The starting design is an 88-residue minibinder that rests its second helix against its target, a helix-turn-helix transcriptional regulator. Every structure and every effect on binding described here is predicted by computation, not measured.

Target sequence: MSSEQSEKLKLIRESERLKTKELAELIGINYYTYHGYESGKSKMPMDAGMKLFKHPRFRKYRDWFMFDEIDPEAGQIAPALAHSGQNLTTSQHSGQKTG

Starting design: MREARELLREIARELPEEEANEAYLAALIVFSADPAFEPPDVRRAVRILLRVARRYARRHPEARERVRRFRRFVRRLFRLYLRRKAAQ

The predicted pose of the binder on its target:
């Protein structure tokens, strides 16, 4: 079943515009194994999480994944859907000017 | 749980990035007390958290009581995990 962890993994992957197999290959995890984490079939163990957040493309989501927090000055951000899903949809709406 | 997360963050700030990531992931595993995790992984995660917290207390004597509470909390969650694992 879906879990908070599985939903967050999906959001990270989608924010990077990756297919499940592509993410699994990037971090060196078997495709079917990683698919199990995203589908909620199994929990991501520590070794897999280390591979994910060691990778420079995904490291920036670590604080969000763990704490629901961001620190842009330190390069820690939320994935597009959790943080910029509003920004993606605000092209109909001029919310991107917040800075 | 909030206190534990706050202390973990303080500990992680003083660790090399790789070790900080390890501690964060160990906390994710232990704080869930989820029986879906395998016992060796949970034991390792507990060991990591107890170790980094003890080292922090040695460097920061003023945090000693907070570290004691953190370590007690970690052990309590491990006992909960074991109970849940035995139930299925």
């Amino acid at each position: 079943m879906s879990s908070e962890q599985s939903e967050k993994l999906k959001l990270i992957r989608e924010s990077e515009r990756l297919k499940t197999k592509e993410l699994a290959e990037l971090i060196g995890i078997n495709y079917y194994t990683y698919h199990g984490y995203e589908s909620g079939k199994s929990k991501m163990p520590m070794d897999a999480g280390m591979k994910l957040f060691k990778h420079p493309r995904f490291r920036k989501y670590r604080d969000w994944f763990m704490f629901d927090e961001i620190d842009p000055e330190a390069g820690q951000i939320a994935p597009a859907l959790a943080h910029s899903g509003q920004n993606l949809t605000t092209s109909q709406h001029s919310g991107q000017k917040t800075g | 749980m909030r206190e534990a997360r706050e202390l973990l963050r303080e500990i992680a700030r003083e660790l090399p990035e790789e070790e900080a990531n390890e501690a964060y992931l160990a906390a994710l595993i232990v704080f869930s007390a989820d029986p879906a995790f395998e016992p060796p992984d949970v034991r390792r995660a507990v060991r990591i958290l107890l170790r980094v917290a003890r080292r922090y207390a040695r460097r920061h004597p003023e945090a000693r009581e907070r570290v004691r509470r953190f370590r007690r909390f970690v052990r309590r969650l491990f006992r909960l995990y074991l109970r849940r694992k035995a139930a299925q």

From helix 2, the binder's Tyr24, Leu25, Leu28 and Ile29 cover a hydrophobic patch that includes target Met46, Met50, Phe53, Phe65, Met66 and Phe67. Around it, salt bridges join binder Arg5 and Arg9 to target Glu69, binder Glu17 to target Arg59, binder Asp34 to target Lys43, and binder Arg44 to target Asp47. Each candidate makes substitutions in the current lead, the best binder so far, beginning with this design.

What happens on changing glutamate 17 to arginine, in helix 2?

Result: The candidate ranks lower and is set aside. Glu17 pairs with target Arg59, so the substitution probably turns an attraction into a repulsion between positive charges. The new complex cannot be modelled reliably.

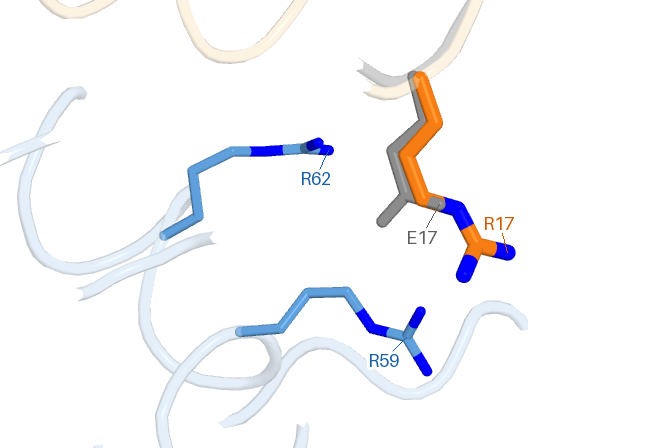
Glutamate 17 to arginine, overlaid on the earlier pose, with the old side chain gray, the new one orange, and target Arg59 and Arg62 blue. Here and below, any dashes link polar atoms that lie close in one sampled model; only those that persist from model to model count as bonds in the text.

How does the design respond to leucine 28 to valine together with phenylalanine 37 to valine?

Result: Predicted affinity falls. Leu28 lies against target Phe65 and Met66, and Phe37, in the loop after helix 2, against target Lys43. Valine may be too short to reach these partners, but no dependable structure emerges, and either substitution could be responsible.

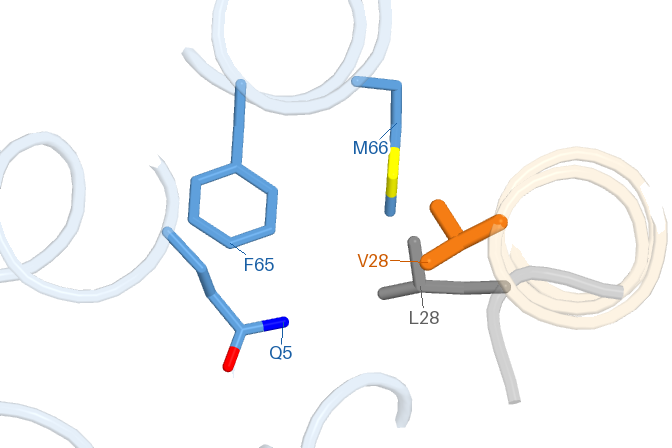
Leucine 28 to valine, beside target Gln5, Phe65 and Met66.

What about tyrosine 24 to alanine with alanine 26 to tryptophan, both in helix 2?

Result: The pair is disfavored by the calculation, and the binder's placement becomes uncertain. One substitution removes a ring that contacts target Arg62, Met66 and Phe67, while the other adds bulk where Ala26 only grazes target Met46. Lost packing and crowding are both plausible causes.

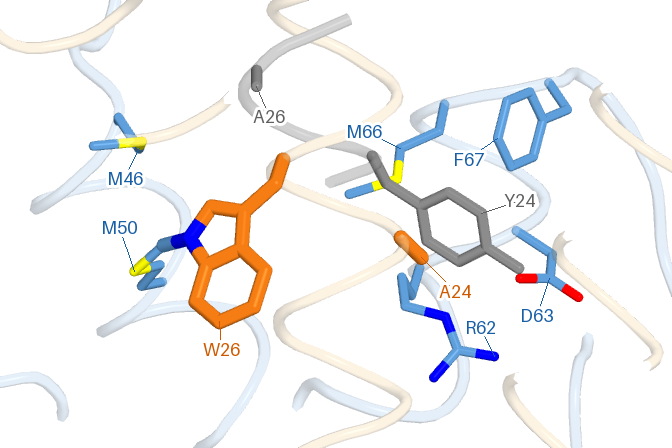
Tyrosine 24 to alanine and alanine 26 to tryptophan, with target Met46, Arg62, Met66 and Phe67.

Where does a candidate with arginine 9 to asparagine and leucine 25 to methionine rank?

Result: It ranks lower, with no clear binding arrangement. In helix 1, neutral asparagine cannot keep Arg9's salt bridge to target Glu69. Methionine is more flexible than Leu25, which nestles among target Gly49, Met50, Phe53 and Met66. The two effects cannot be separated.

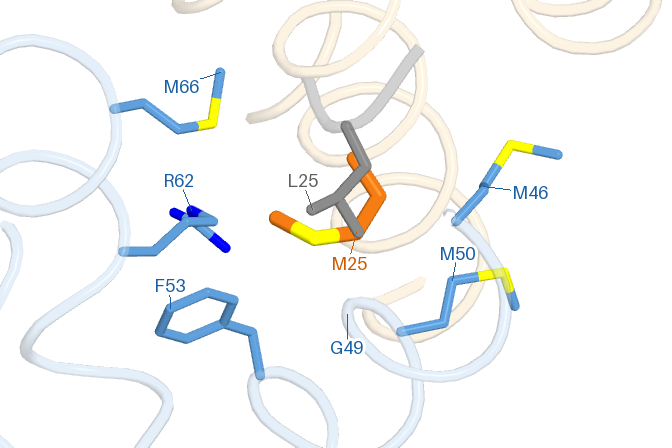
Leucine 25 to methionine, among target Gly49, Met50, Phe53 and Met66.

What follows from leucine 28 to isoleucine plus aspartate 34 to serine?

Result: The predicted effect is negative. Isoleucine branches nearer the backbone and may fit target Phe65 and Met66 less well, while serine removes the loop charge that pairs with target Lys43. Without a trustworthy model of the complex, both explanations remain open.

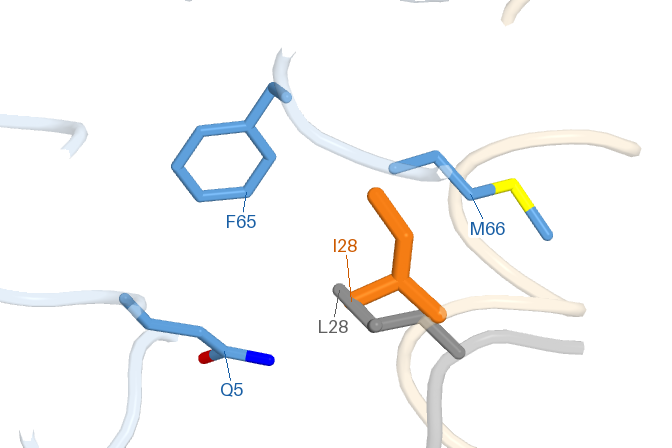
Leucine 28 to isoleucine, near target Gln5, Phe65 and Met66.

How does leucine 25 to phenylalanine fare on its own?

Result: Predicted affinity is about unchanged, and the starting design remains the current lead. The ring keeps leucine's partners and also reaches target Met46. However, binder Asn21 loses contact with target Met50, and binder Tyr24 with target Phe67, so gain and loss may cancel.

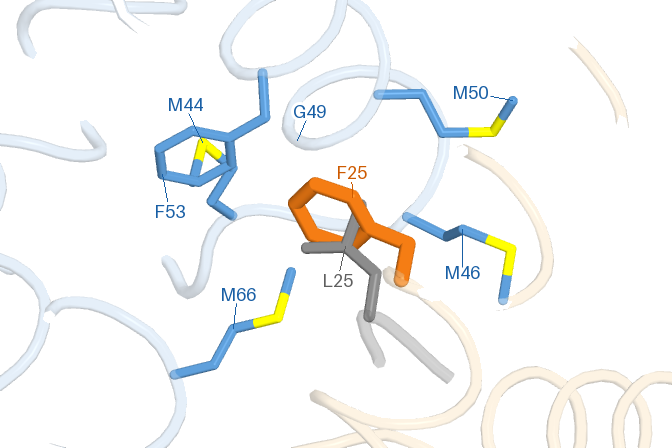
Leucine 25 to phenylalanine, with target Met46, Gly49, Met50, Phe53 and Met66.

What does aspartate 41 to tyrosine do in helix 3?

Result: It is expected to reduce affinity. Asp41 only brushes target Pro45, and the candidate cannot be placed with confidence, so the contacts do not explain the decline. A bulky ring may be hard to accommodate here.

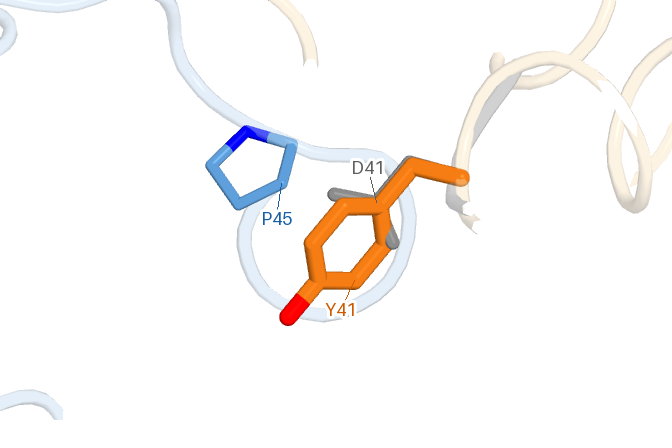
Aspartate 41 to tyrosine, overlaid on the earlier pose beside target Pro45.

And phenylalanine 37 to tyrosine, in the loop?

Result: Predicted affinity rises, and this candidate becomes the current lead. The ring still lies against target Lys43, and Tyr37 now forms a hydrogen bond with target Gln5. The added hydroxyl probably helps by reaching a polar partner without giving up the existing packing.

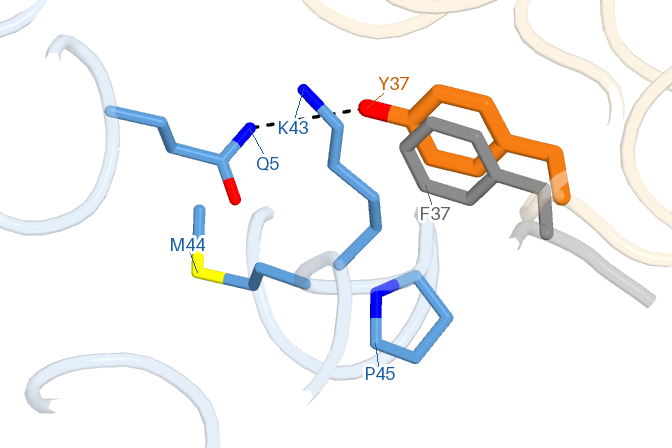
Phenylalanine 37 to tyrosine, with target Gln5 and Lys43.

What is the effect of arginine 44 to lysine, in helix 3?

Result: The candidate ranks far lower and has no well-defined position on the target. Arg44 forms a salt bridge with target Asp47. Lysine is shorter but carries the same charge, so that contact alone does not account for so large a drop.

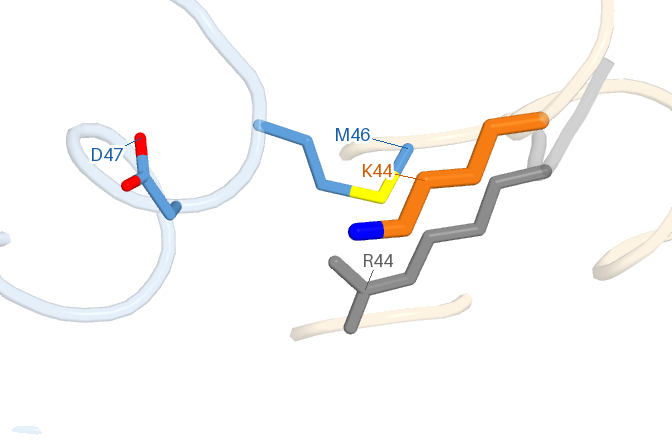
Arginine 44 to lysine, next to target Met46 and Asp47.

How do tyrosine 24 to tryptophan and arginine 44 to valine fare together?

Result: They are strongly disfavored by the calculation. Tryptophan may be too large for Tyr24's place against target Arg62, Met66 and Phe67, and valine cannot pair with target Asp47. No reliable structure shows which change matters.

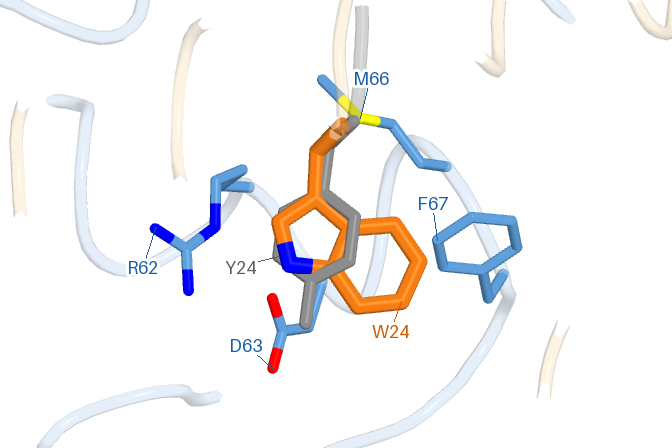
Tyrosine 24 to tryptophan, overlaid on the earlier pose near target Arg62, Met66 and Phe67.

What if arginine 9 to asparagine is combined with leucine 25 to isoleucine?

Result: Predicted affinity falls sharply, and the new contacts are unresolved. The charge facing target Glu69 is removed. Isoleucine, which suits helices less well than leucine, may also fit poorly against target Gly49 and Met50, though its own contribution is not isolated.

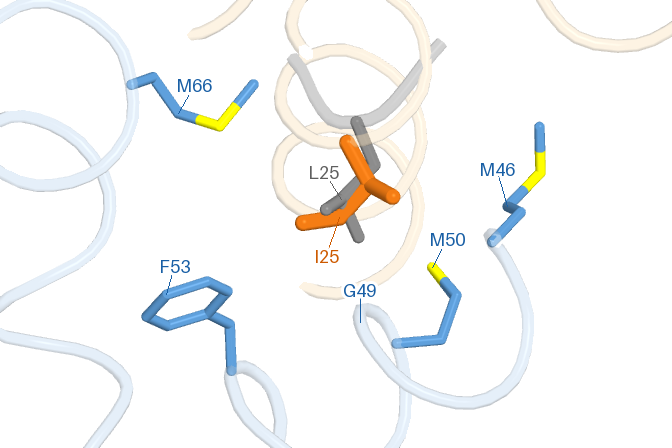
Leucine 25 to isoleucine, among target Gly49, Met50, Phe53 and Met66.

What comes of leucine 8 to isoleucine, in helix 1, with alanine 36 to glutamine, in the loop?

Result: The pair is favored by the calculation, and both substitutions join Tyr37 in the current lead. Ile8 only skims target Phe67, where Leu8 makes fuller contact, and Gln36 rests on target Lys43 as alanine does. Binder Arg5 also loses its salt bridge to target Glu69. These contacts leave the gain unexplained.

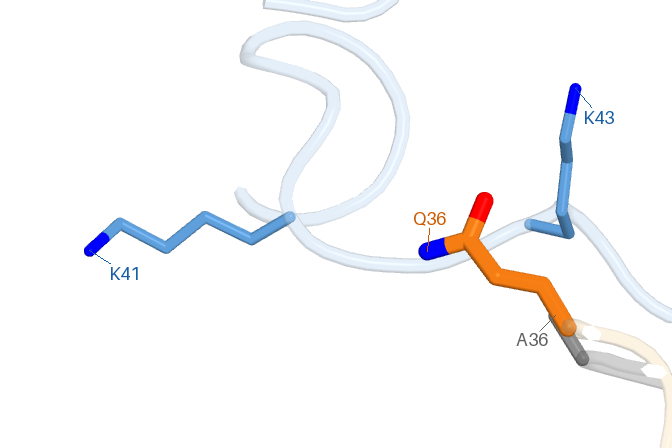
Alanine 36 to glutamine, beside target Lys41 and Lys43.

How does the calculation treat leucine 28 to tyrosine with aspartate 41 to glutamate?

Result: They are expected to enhance affinity, and both are carried forward. Tyr28 keeps the packing against target Phe65 and Met66 and adds a hydrogen bond to target Gln5. The longer Glu41 settles against target Pro45 and hydrogen-bonds to the backbone of target Met46. Elsewhere, binder Arg5 regains its salt bridge and binder Phe31 meets target Phe67. Either substitution could supply the benefit.

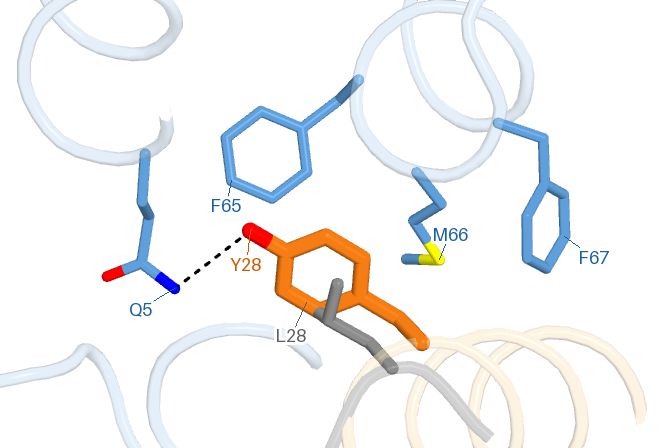
Leucine 28 to tyrosine, with target Gln5, Phe65, Met66 and Phe67.

What happens with arginine 5 to lysine and leucine 25 to aspartate?

Result: The predicted effect is strongly negative, and no convincing complex is found. Arg5, in helix 1, contacts target Phe67 and Glu69, while Leu25 now sits among target Met46, Gly49, Met50 and Met66. Burying a charge on that nonpolar surface is the likelier cost, though lysine may contribute.

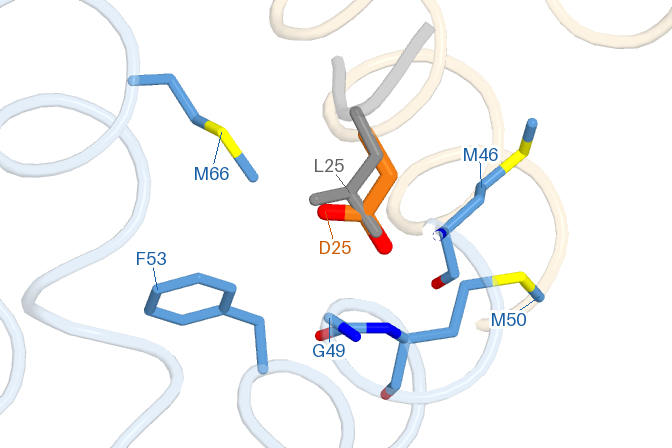
Leucine 25 to aspartate, among target Met46, Gly49, Met50 and Met66.

Where does tyrosine 24 to methionine leave the design?

Result: It ranks higher and becomes the current lead. Met24 touches the same target residues, Arg62, Met66 and Phe67, and its flexible chain may fit them more easily. Binder Arg9 gains a salt bridge to target Asp63 and packing against target Glu69, while binder Arg5 loses its bridge to that glutamate. Part of the benefit may therefore be indirect.

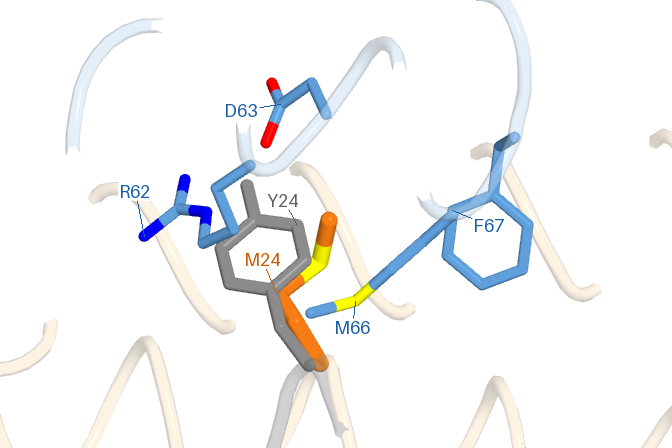
Tyrosine 24 to methionine, with target Arg62, Asp63, Met66 and Phe67.

What about arginine 5 to alanine?

Result: The predicted effect is neutral, and the current lead keeps Arg5. Alanine still contacts target Phe67. Since the arginine no longer forms a salt bridge, shortening it apparently costs little.

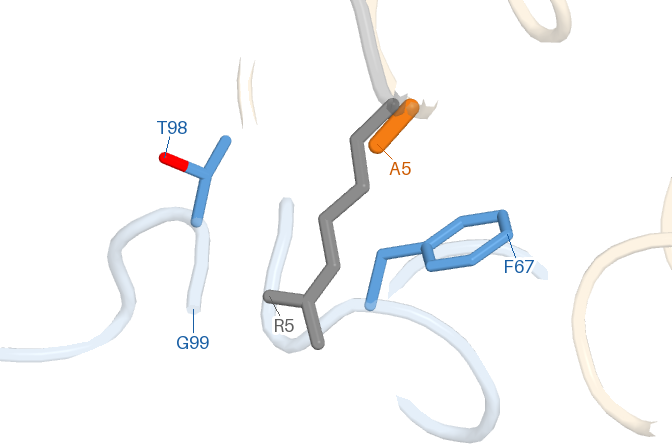
Arginine 5 to alanine, near target Phe67, Thr98 and Gly99.

How does arginine 44 to glutamate compare?

Result: It ranks about level and is not adopted. The salt bridge to target Asp47 disappears, and Glu44 finds no lasting partner. That bridge thus seems dispensable in this lead. The contacts do not explain why lysine fares so much worse in an earlier one.

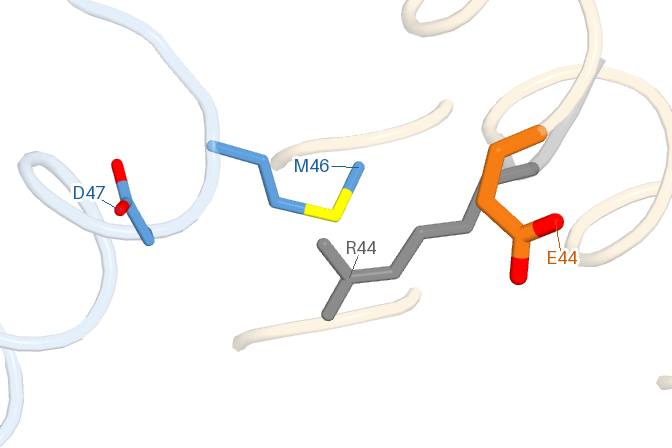
Arginine 44 to glutamate, beside target Met46 and Asp47.

What follows from glutamate 41 to aspartate with histidine 60 to asparagine?

Result: Predicted affinity holds roughly steady, and the current lead stays. Asp41 loses the hydrogen bond to the backbone of target Met46 and scarcely reaches target Pro45. Binder position 60, in a loop, has no stable target contact either way. This suggests that Tyr28 matters more than Glu41 in their earlier joint gain.

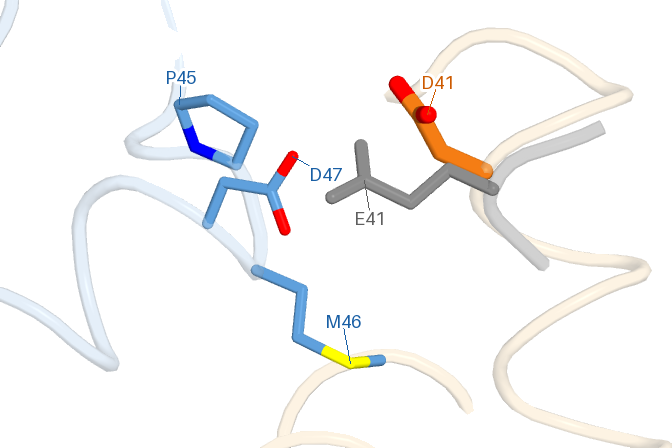
Glutamate 41 to aspartate, with target Pro45, Met46 and Asp47.

What is the effect of glutamate 17 to serine alongside methionine 24 to aspartate?

Result: The calculation shows no clear preference, so neither is kept. Ser17 gives up the salt bridge to target Arg59, while Asp24 retains methionine's partners and forms a salt bridge with target Arg62. Binder Arg9 trades packing on target Glu69 for Phe67 and approaches the like-charged target Arg62, and binder Phe31 leaves target Phe67. The new bridge may offset these losses.

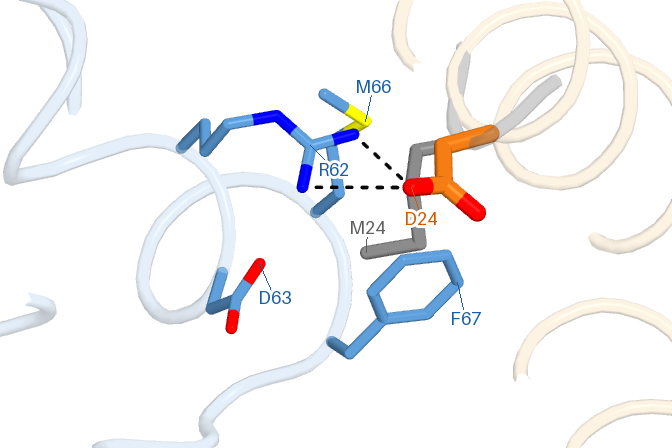
Methionine 24 to aspartate, with target Arg62, Asp63, Met66 and Phe67.

The best design overall is the candidate that introduces Met24. It carries leucine 8 to isoleucine, tyrosine 24 to methionine, leucine 28 to tyrosine, alanine 36 to glutamine, phenylalanine 37 to tyrosine and aspartate 41 to glutamate. It ranks far higher than the start, and its interface is predicted with confidence.

Final design: MREARELIREIARELPEEEANEAMLAAYIVFSADPQYEPPEVRRAVRILLRVARRYARRHPEARERVRRFRRFVRRLFRLYLRRKAAQ

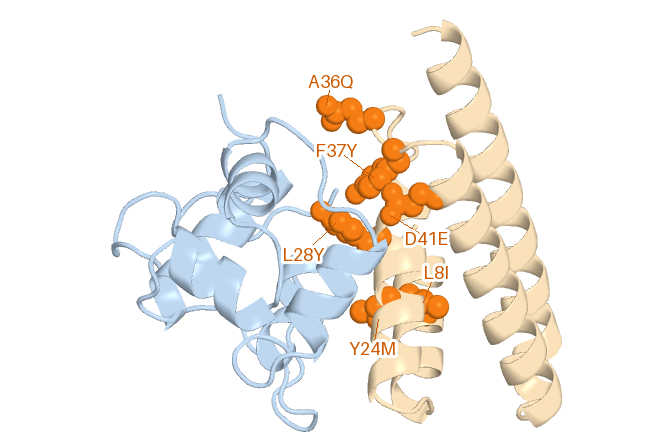
The whole final complex, with the target pale blue, the binder pale orange and the side chains that differ from the start as orange spheres.

Against this target, the predictions favor a helix that covers the methionine and phenylalanine patch from binder positions 24, 25 and 28. Leucine suits position 25, and phenylalanine is tolerated. Methionine is preferred to tyrosine at 24, where aspartate also appears acceptable, probably because target Arg62 can pair with it. Tyrosine is favored at 37 and, less directly, at 28. At both it can combine packing with a hydrogen bond to target Gln5, although only Tyr28 holds that bond in the final design.

Around the patch, the favored design matches charges, with binder Arg9 facing target Asp63 and Glu69, binder Glu17 facing target Arg59, and binder Asp34 facing target Lys43. Not every polar contact is needed, since binder Arg5, Glu41 and Arg44 each accept a replacement in the final design with little predicted change.

The predictions argue directly against arginine at binder position 17, tyrosine at 41 and lysine at 44, each in the lead where it is tried. From paired substitutions only, they also caution against valine or isoleucine at 28, alanine or tryptophan at 24, asparagine at 9, and methionine, isoleucine or aspartate at 25, in the middle of the hydrophobic contact.